# Editing a minibinder against Campylobacter YbgC

The starting design was an 87-residue minibinder modelled against YbgC, an acyl-CoA thioester hydrolase from Campylobacter. Every structure and binding outcome here was predicted from a modelled interface, and none was measured.

Target sequence: MIKKVYKYKVQFYDVDSLNVVWHGNYVKFLEAARCQFLDDLGFNYTKMKDMGFAYPVAKMEFKFINPLFFNDEFEVEVELLEIESFLKFSYLITKGNLKICKATTSQACVEIVNRQTCYAAPIFLKKLFGDKI

Starting binder: MYVIQNLDDLARYVREVDDPDPSVVRLIAEIFENQDDFLRMLGVDPDKVPVIIVALPGEDPDPDEPGAIRVVIHFVNPGDDVEALVN

Folding the sequences together gives this model.
Amino acid sequence: MIKKVYKYKVQFYDVDSLNVVWHGNYVKFLEAARCQFLDDLGFNYTKMKDMGFAYPVAKMEFKFINPLFFNDEFEVEVELLEIESFLKFSYLITKGNLKICKATTSQACVEIVNRQTCYAAPIFLKKLFGDKI
Amino acid sequence: MYVIQNLDDLARYVREVDDPDPSVVRLIAEIFENQDDFLRMLGVDPDKVPVIIVALPGEDPDPDEPGAIRVVIHFVNPGDDVEALVN
């Protein structure tokens, strides 16, 4: 089980005229946290691309529970769920003890040269994470 | 369940649903009105665009988080079976 927590603060650019975070900006929060999660583990999408693999997003699921407002400090907890059929992450956004949003993202694995879906996780992912899920 | 693939589908959803949730309508409208920007935020090249499909799974209350709004966004290749993916 690989799980990490990242702290953020709602910026002026994240909110609408009512100082509420637009729900589409939650995508940006997930992206930032996932990229940091991979960086902390020594990987990123550029390295995956250099190894011949792309990971386009196939699906995102959101459960919007409570809003975020300008200047709110919040945490994003990222957990790696799966590497085989999809590269799949779960996310829990909290403000203190208050649940804000639960989400998942699923990314398909594509071999860049032949443009074919990978049916199993590339060996480099299996060596890094296969025993830890 | 509602499946929304464009602004015309959203307009139909608003007409058919009694008292649609304004935050859901706004989210979907902004995704399709700003589709290229939304795709770029995800690191997706709009010129190589998968189809964006927004599924609203229903109004069943979440027992743990009553009043929570559920949204599912699919990124599918043209020609994929949309109904199979959302069901």

The binder's third strand paired with a target strand: Ile69, Val71, Ile73 and Phe75 made backbone hydrogen bonds to the target's Phe64, Phe62, Met60 and Ala58, respectively. Its second helix lay against target Trp22 and His23, and its third against target Val27, Lys28 and Met60. From an acidic loop, binder Glu65 formed salt bridges with target Lys63, Lys99 and Lys102. This design was the first lead, and each variant was built on, and compared with, the current lead.

## Phenylalanine 75 to glutamine

Changing phenylalanine 75 to glutamine made predicted binding far weaker. Glutamine preserved the strand's backbone hydrogen bond to target Ala58 but lost the ring's packing against target Val57, Ala58 and Met60. A polar amide was probably a poor cover for this hydrophobic patch.

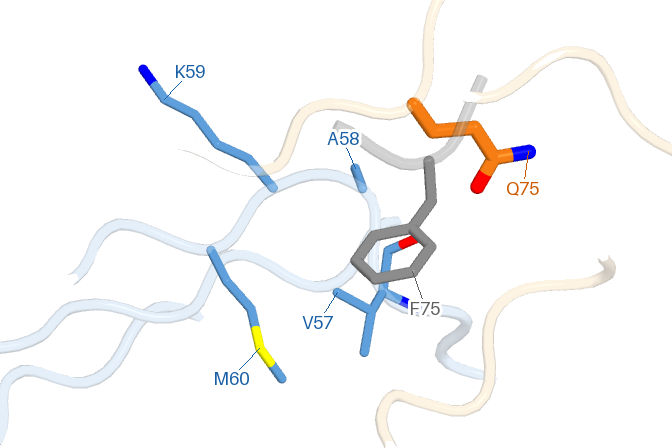
Phenylalanine 75 (gray) to glutamine (orange), with target Val57, Ala58, Lys59 and Met60 in blue. Throughout, dashed lines are the polar contacts of just the one model drawn; the text counts only contacts that most of the models share.

## Leucine 27 to phenylalanine

Leucine 27 to phenylalanine, in the second helix, left predicted binding about the same. The ring still touched target His23 and Phe64 but exchanged Trp22 for Gly24, apparently an even trade. The current lead kept leucine.

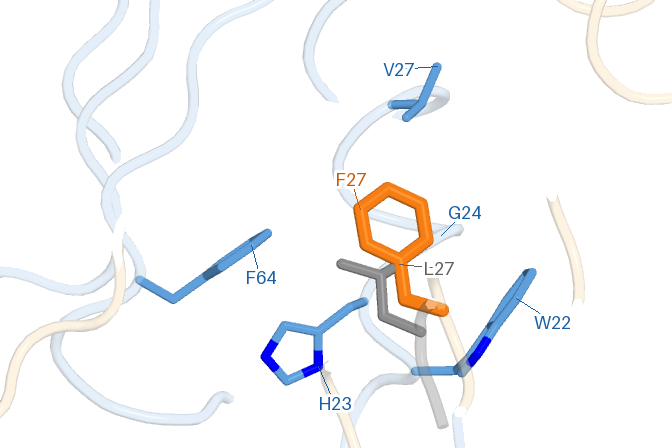
Leucine 27 to phenylalanine, with target Trp22, His23, Gly24 and Phe64.

## Arginine 15 to glutamate, glutamate 30 to aspartate, valine 72 to threonine

The calculation was indifferent to these edits, and they were set aside. Binder position 15 had no lasting target contact with either charge. Aspartate retained glutamate's hydrogen bond and packing with target Trp22, while threonine, shaped much like valine, still rested on target Lys59 and Glu61.

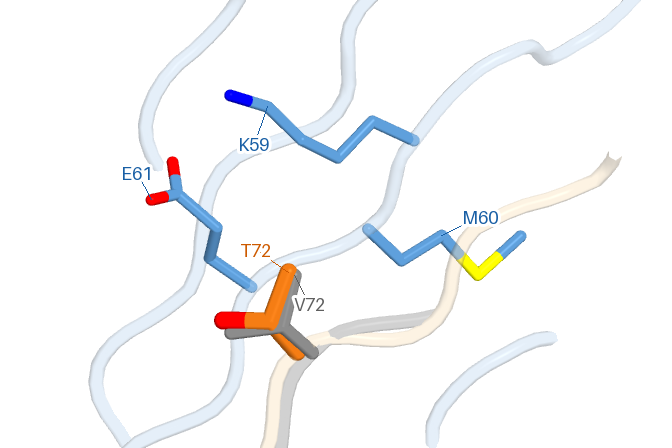
Valine 72 to threonine, beside target Lys59, Met60 and Glu61.

## Arginine 26 to glycine, isoleucine 69 to lysine, valine 72 to leucine

Predicted binding held level with this combination, so the current lead stood. Glycine removed a salt bridge to target Asp16, suggesting that the pairing was dispensable. Lysine kept the backbone bond to target Phe64, and leucine touched target Glu61 but no longer Lys59.

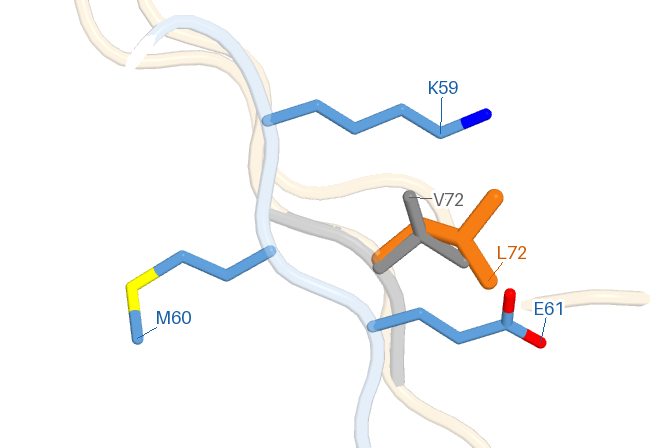
Valine 72 to leucine, beside target Lys59, Met60 and Glu61.

## Glutamate 30 to valine, methionine 41 to alanine, glutamate 65 to glycine

This variant was disfavored by the calculation and dropped. Valine still lay against target Trp22 but lost the hydrogen bond. Alanine gave up methionine's packing with target Val27 and Lys28, and glycine erased the salt bridges to target Lys63, Lys99 and Lys102. Any of these losses could have contributed.

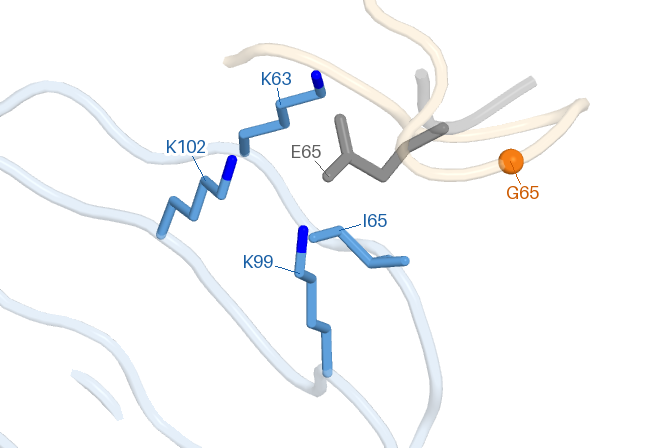
Glutamate 65 to glycine, with target Lys63, Ile65, Lys99 and Lys102.

## Glutamate 65 to glutamine, isoleucine 69 to tyrosine, arginine 70 to valine

Together these edits gave weaker predicted binding and were not kept. Tyrosine added a hydrogen bond to target His23 and packing with Phe64, and valine settled against target Lys63. Glutamine stayed against target Ile65 but could not form the lysine salt bridges. The missing charge was a plausible cause, though it was not tested alone.

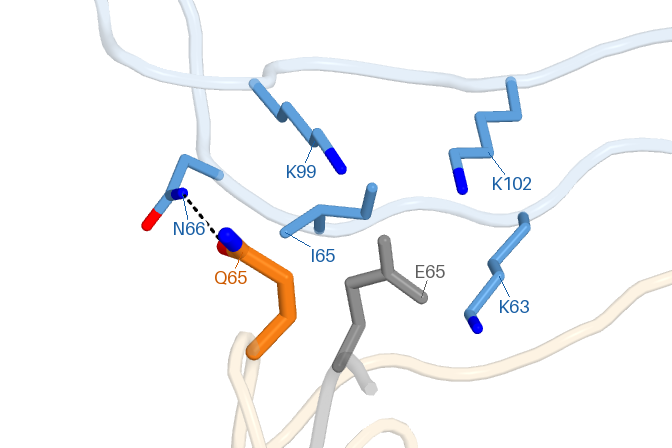
Glutamate 65 to glutamine, with target Lys63, Ile65, Lys99 and Lys102.

## Glutamate 59 to aspartate

Shortening glutamate 59 to aspartate made no real difference to predicted binding, and glutamate stayed. The edit conserved the charge at a loop position where neither side chain consistently reached the target.

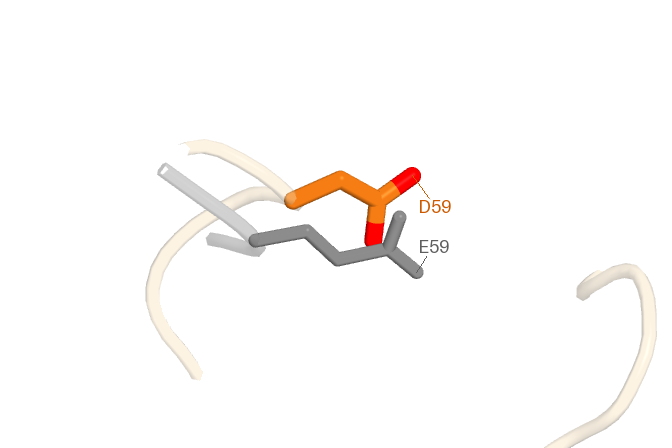
Glutamate 59 to aspartate, with no target residue near enough to draw.

## Isoleucine 69 to methionine

Isoleucine 69 to methionine was neither favored nor disfavored by the calculation, and was left behind. Methionine kept the backbone bond and added packing against target His23 and Phe64. Losses elsewhere, including binder Glu30's hydrogen bond to target Trp22, may have offset that gain.

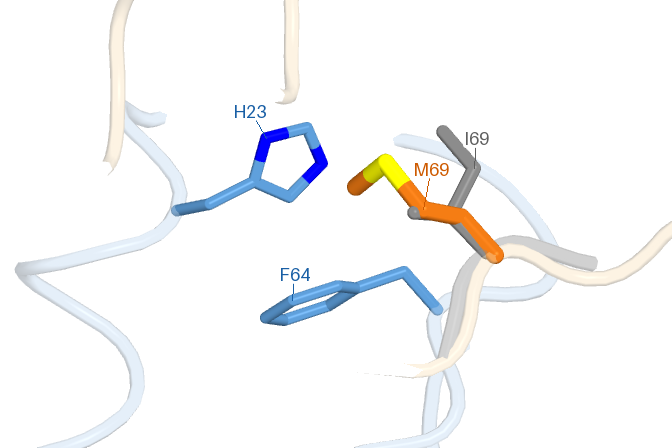
Isoleucine 69 to methionine, near target His23 and Phe64.

## Glutamate 30 to aspartate, glutamate 65 to aspartate, histidine 74 to tyrosine

This variant roughly matched the current lead in predicted binding and did not replace it. Binder Asp30 still hydrogen-bonded to target Trp22, and tyrosine leaned on target Lys59 as histidine had. Binder Asp65 preserved the lysine salt bridges, suggesting that charge mattered more than length there.

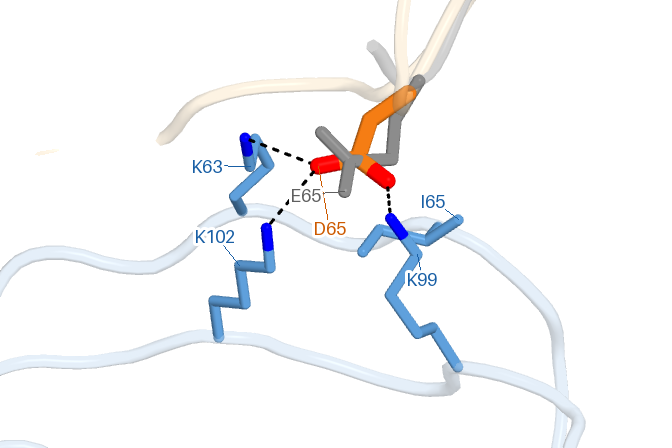
Glutamate 65 to aspartate, with target Lys63, Ile65, Lys99 and Lys102.

## Serine 23 to histidine

With serine 23 changed to histidine, predicted binding was essentially unchanged, and serine remained. The new ring lay against target His23, which serine had only grazed. Meanwhile, binder Ile73 lost contact with target Phe62, so the interface seemed rearranged more than enlarged.

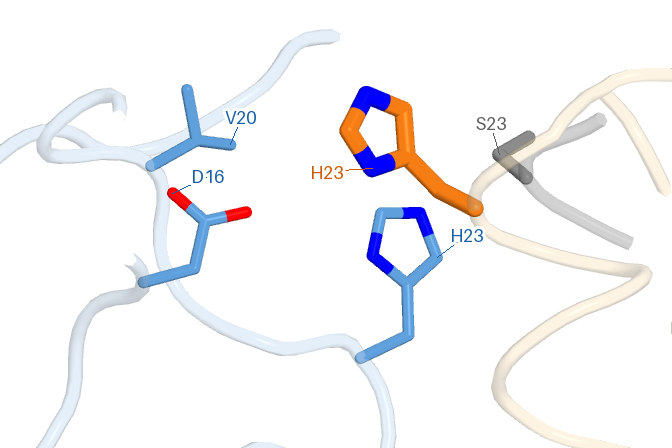
Binder serine 23 to histidine, near target Asp16, Val20 and His23.

## Leucine 39 to tyrosine

The calculation favored leucine 39 to tyrosine, and this variant became the current lead. Neither side chain at this third-helix position made steady contact with the target, so direct contacts did not explain the result.

Elsewhere, binder Ser23, Arg26 and Met41 gained packing with target His23, Trp22 and Glu31, respectively, while the salt bridge to target Asp16 and the hydrogen bond to target Trp22 disappeared. Tyrosine may have altered how the helices sat.

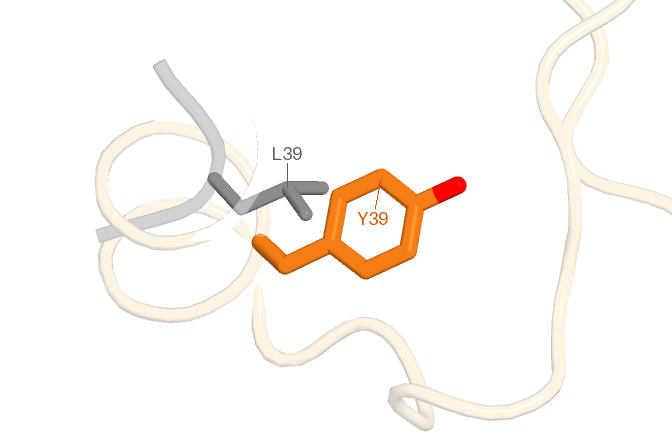
Leucine 39 to tyrosine, with no target residue close enough to show.

## Histidine 74 to tyrosine

On its own, histidine 74 to tyrosine left predicted binding about where it was, and it was not adopted. Either ring could rest on target Lys59. Salt bridges from binder Asp60 and Asp64 to target Lys63 and Lys102 vanished without evident net cost.

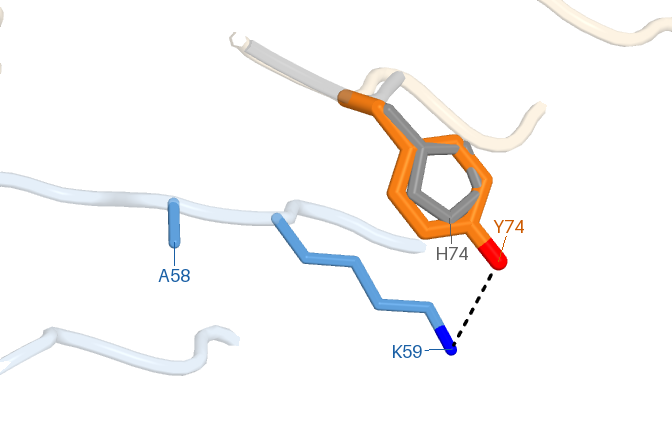
Histidine 74 to tyrosine, beside target Ala58 and Lys59.

## Alanine 68 to glutamate

Predicted binding was weaker for alanine 68 to glutamate, so alanine stayed. Glutamate touched target Lys63, as alanine had, but made no salt bridge, and binder Asp60 and Asp64 lost theirs. The preceding variant had shed the same bridges without penalty, so that loss was an incomplete explanation. Another acid may have unsettled an already acidic loop.

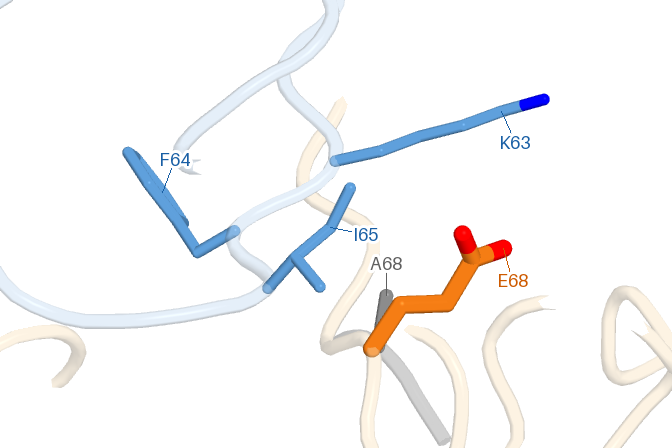
Alanine 68 to glutamate, near target Lys63, Phe64 and Ile65.

## Leucine 27 to tryptophan

Leucine 27 to tryptophan gave stronger predicted binding and joined Tyr39 in the current lead. Leucine had by then touched only target His23 and Phe64. Tryptophan also reached target Trp22, Gly24, Val27 and Phe62, and nearby binder Ser23 gained hydrogen bonds to target His23.

The broad indole probably filled the space between the target's helix and strand more completely than leucine or the single ring of phenylalanine had.

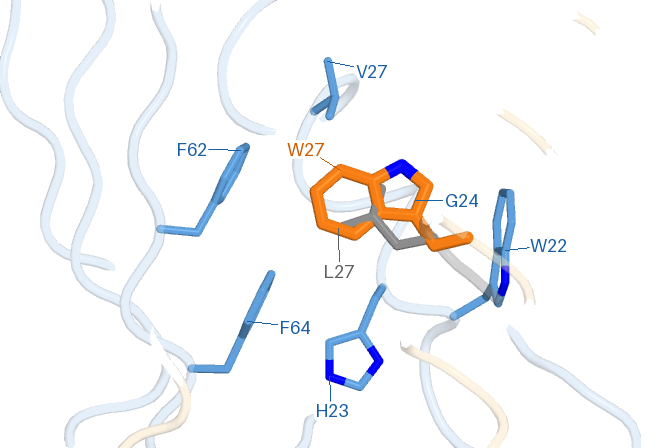
Leucine 27 to tryptophan, among target Trp22, His23, Gly24, Val27, Phe62 and Phe64.

## Valine 44 to tyrosine, aspartate 64 to glutamine, valine 72 to tyrosine

These edits were heavily disfavored by the calculation and discarded. Binder Tyr44 only brushed target Pro56. Glutamine replaced salt bridges to target Lys63 and Lys102 with a hydrogen bond to the latter. Binder Tyr72 lost contact with target Lys59, though leucine there had done so without net cost.

Binder Leu42 also lost its backbone bond to target Val57, and binder Arg70 its salt bridge to target Glu61. Added bulk, lost charge or both could have been responsible.

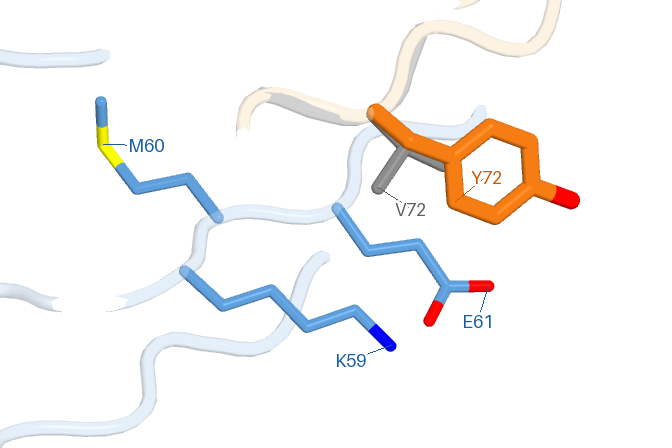
Valine 72 to tyrosine, beside target Lys59, Met60 and Glu61.

## Glycine 43 to alanine, isoleucine 73 to leucine, phenylalanine 75 to aspartate

Far weaker predicted binding followed these edits, and none was retained. Alanine lost a glancing contact with target Pro56, while leucine kept its hold on target Met60 and added Phe62. Aspartate preserved the backbone bond but surrendered the packing against target Val57, Ala58 and Met60. Given the earlier glutamine result, losing the ring was the likeliest cause.

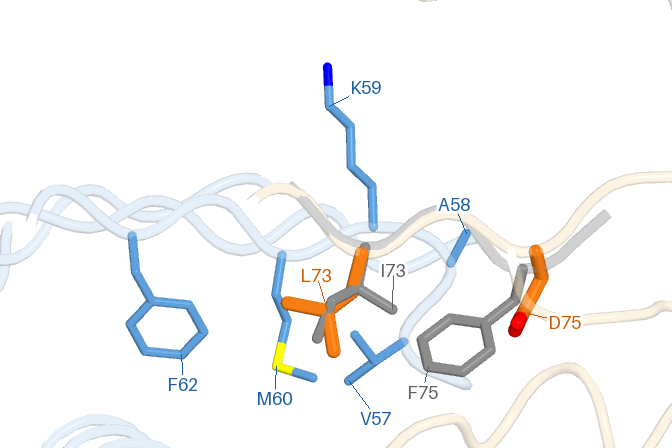
Isoleucine 73 to leucine and phenylalanine 75 to aspartate, with target Val57, Ala58, Met60 and Phe62.

## Leucine 42 to lysine, glutamate 65 to arginine, arginine 70 to glutamate

The calculation strongly disfavored this set, leaving the current lead in place. Lysine stayed on target Met60 but traded Val57 for Val27. Both charge reversals broke salt bridges and brought like charges together: binder Arg65 near target Lys102, and binder Glu70 near target Glu61. Repulsion probably contributed, although the edits' effects could not be separated.

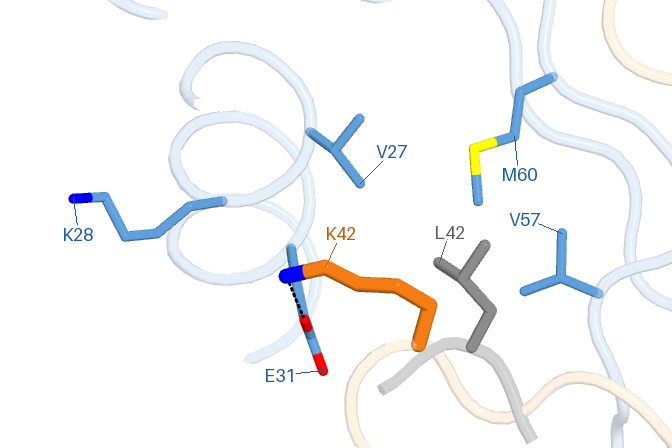
Leucine 42 to lysine, with target Val27, Glu31, Val57 and Met60.

## Valine 24 to leucine, leucine 42 to histidine, proline 63 to aspartate

Predicted binding was stronger with these edits, and all were carried forward. Binder Leu24 kept valine's packing with target His23 and added a hydrogen bond from its own backbone. Histidine left target Val57 and Met60 for Val27 and Glu31, hydrogen-bonding to the latter, while binder Gly43 took over the backbone bond to target Val57.

Aspartate formed a salt bridge with target Lys63, where proline had made no lasting contact. Each edit offered a plausible gain, so none could take sole credit.

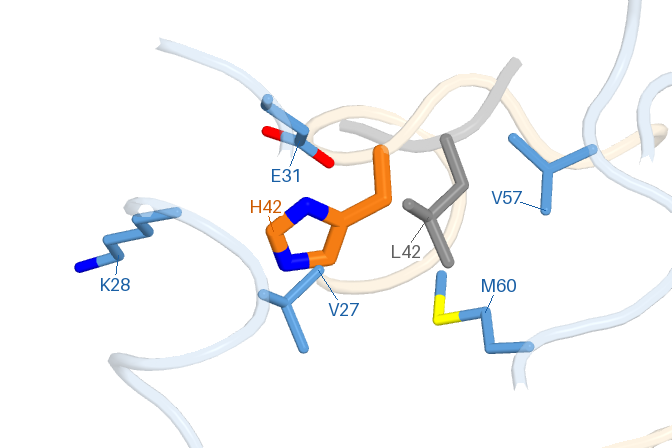
Leucine 42 to histidine, with target Val27, Glu31, Val57 and Met60.

## Phenylalanine 75 to leucine

Phenylalanine 75 to leucine made predicted binding much weaker, and phenylalanine was retained. Like glutamine and aspartate, leucine kept the backbone bond but lost the packing against target Val57, Ala58 and Met60. Hydrophobicity alone therefore seemed insufficient, and the ring's reach or flat shape probably mattered.

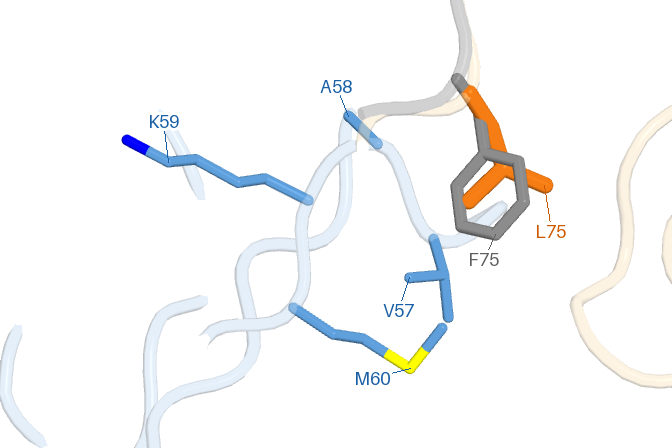
Phenylalanine 75 to leucine, with target Val57, Ala58, Lys59 and Met60.

## The final design and what the target preferred

The best design combined valine 24 to leucine, leucine 27 to tryptophan, leucine 39 to tyrosine, leucine 42 to histidine and proline 63 to aspartate. Its predicted binding was far stronger than that of the starting design, and its interface was modelled with confidence.

Final binder: MYVIQNLDDLARYVREVDDPDPSLVRWIAEIFENQDDFYRMHGVDPDKVPVIIVALPGEDPDDDEPGAIRVVIHFVNPGDDVEALVN

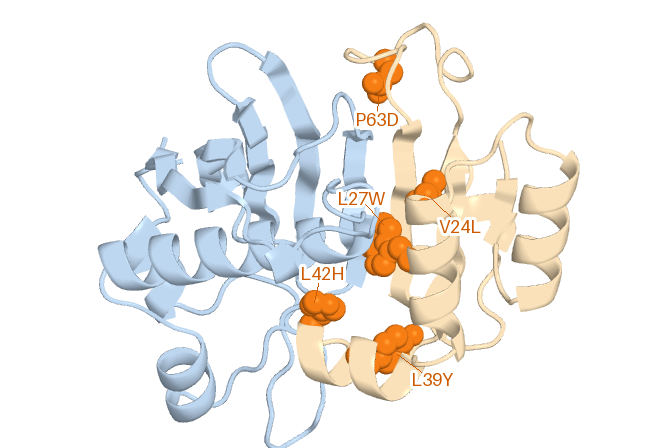
The final complex, with the target pale blue, the binder pale orange and side chains that differ from the start as orange spheres.

The predictions favored a binder that paired its strand with target residues 58 to 64 and anchored that pairing with aromatic side chains. These were phenylalanine at binder position 75, over target Val57, Ala58 and Met60, and tryptophan at binder position 27, between the target's helix and strand. Binder Tyr39 was also favored, apparently indirectly.

Evidence from combined edits supported acids at binder positions 63 to 65, facing target Lys63, Lys99 and Lys102. It also pointed to binder Arg70 and His42 near target Glu61 and Glu31, respectively, and binder Leu24 against target His23. Binder positions 26, 69 and 74 tolerated some substitution, as did 30 and 72 when the change was modest.

The calculation disfavored every tested replacement of binder Phe75, a glutamate at binder position 68, and combinations that removed or reversed the charges at binder positions 64, 65 or 70.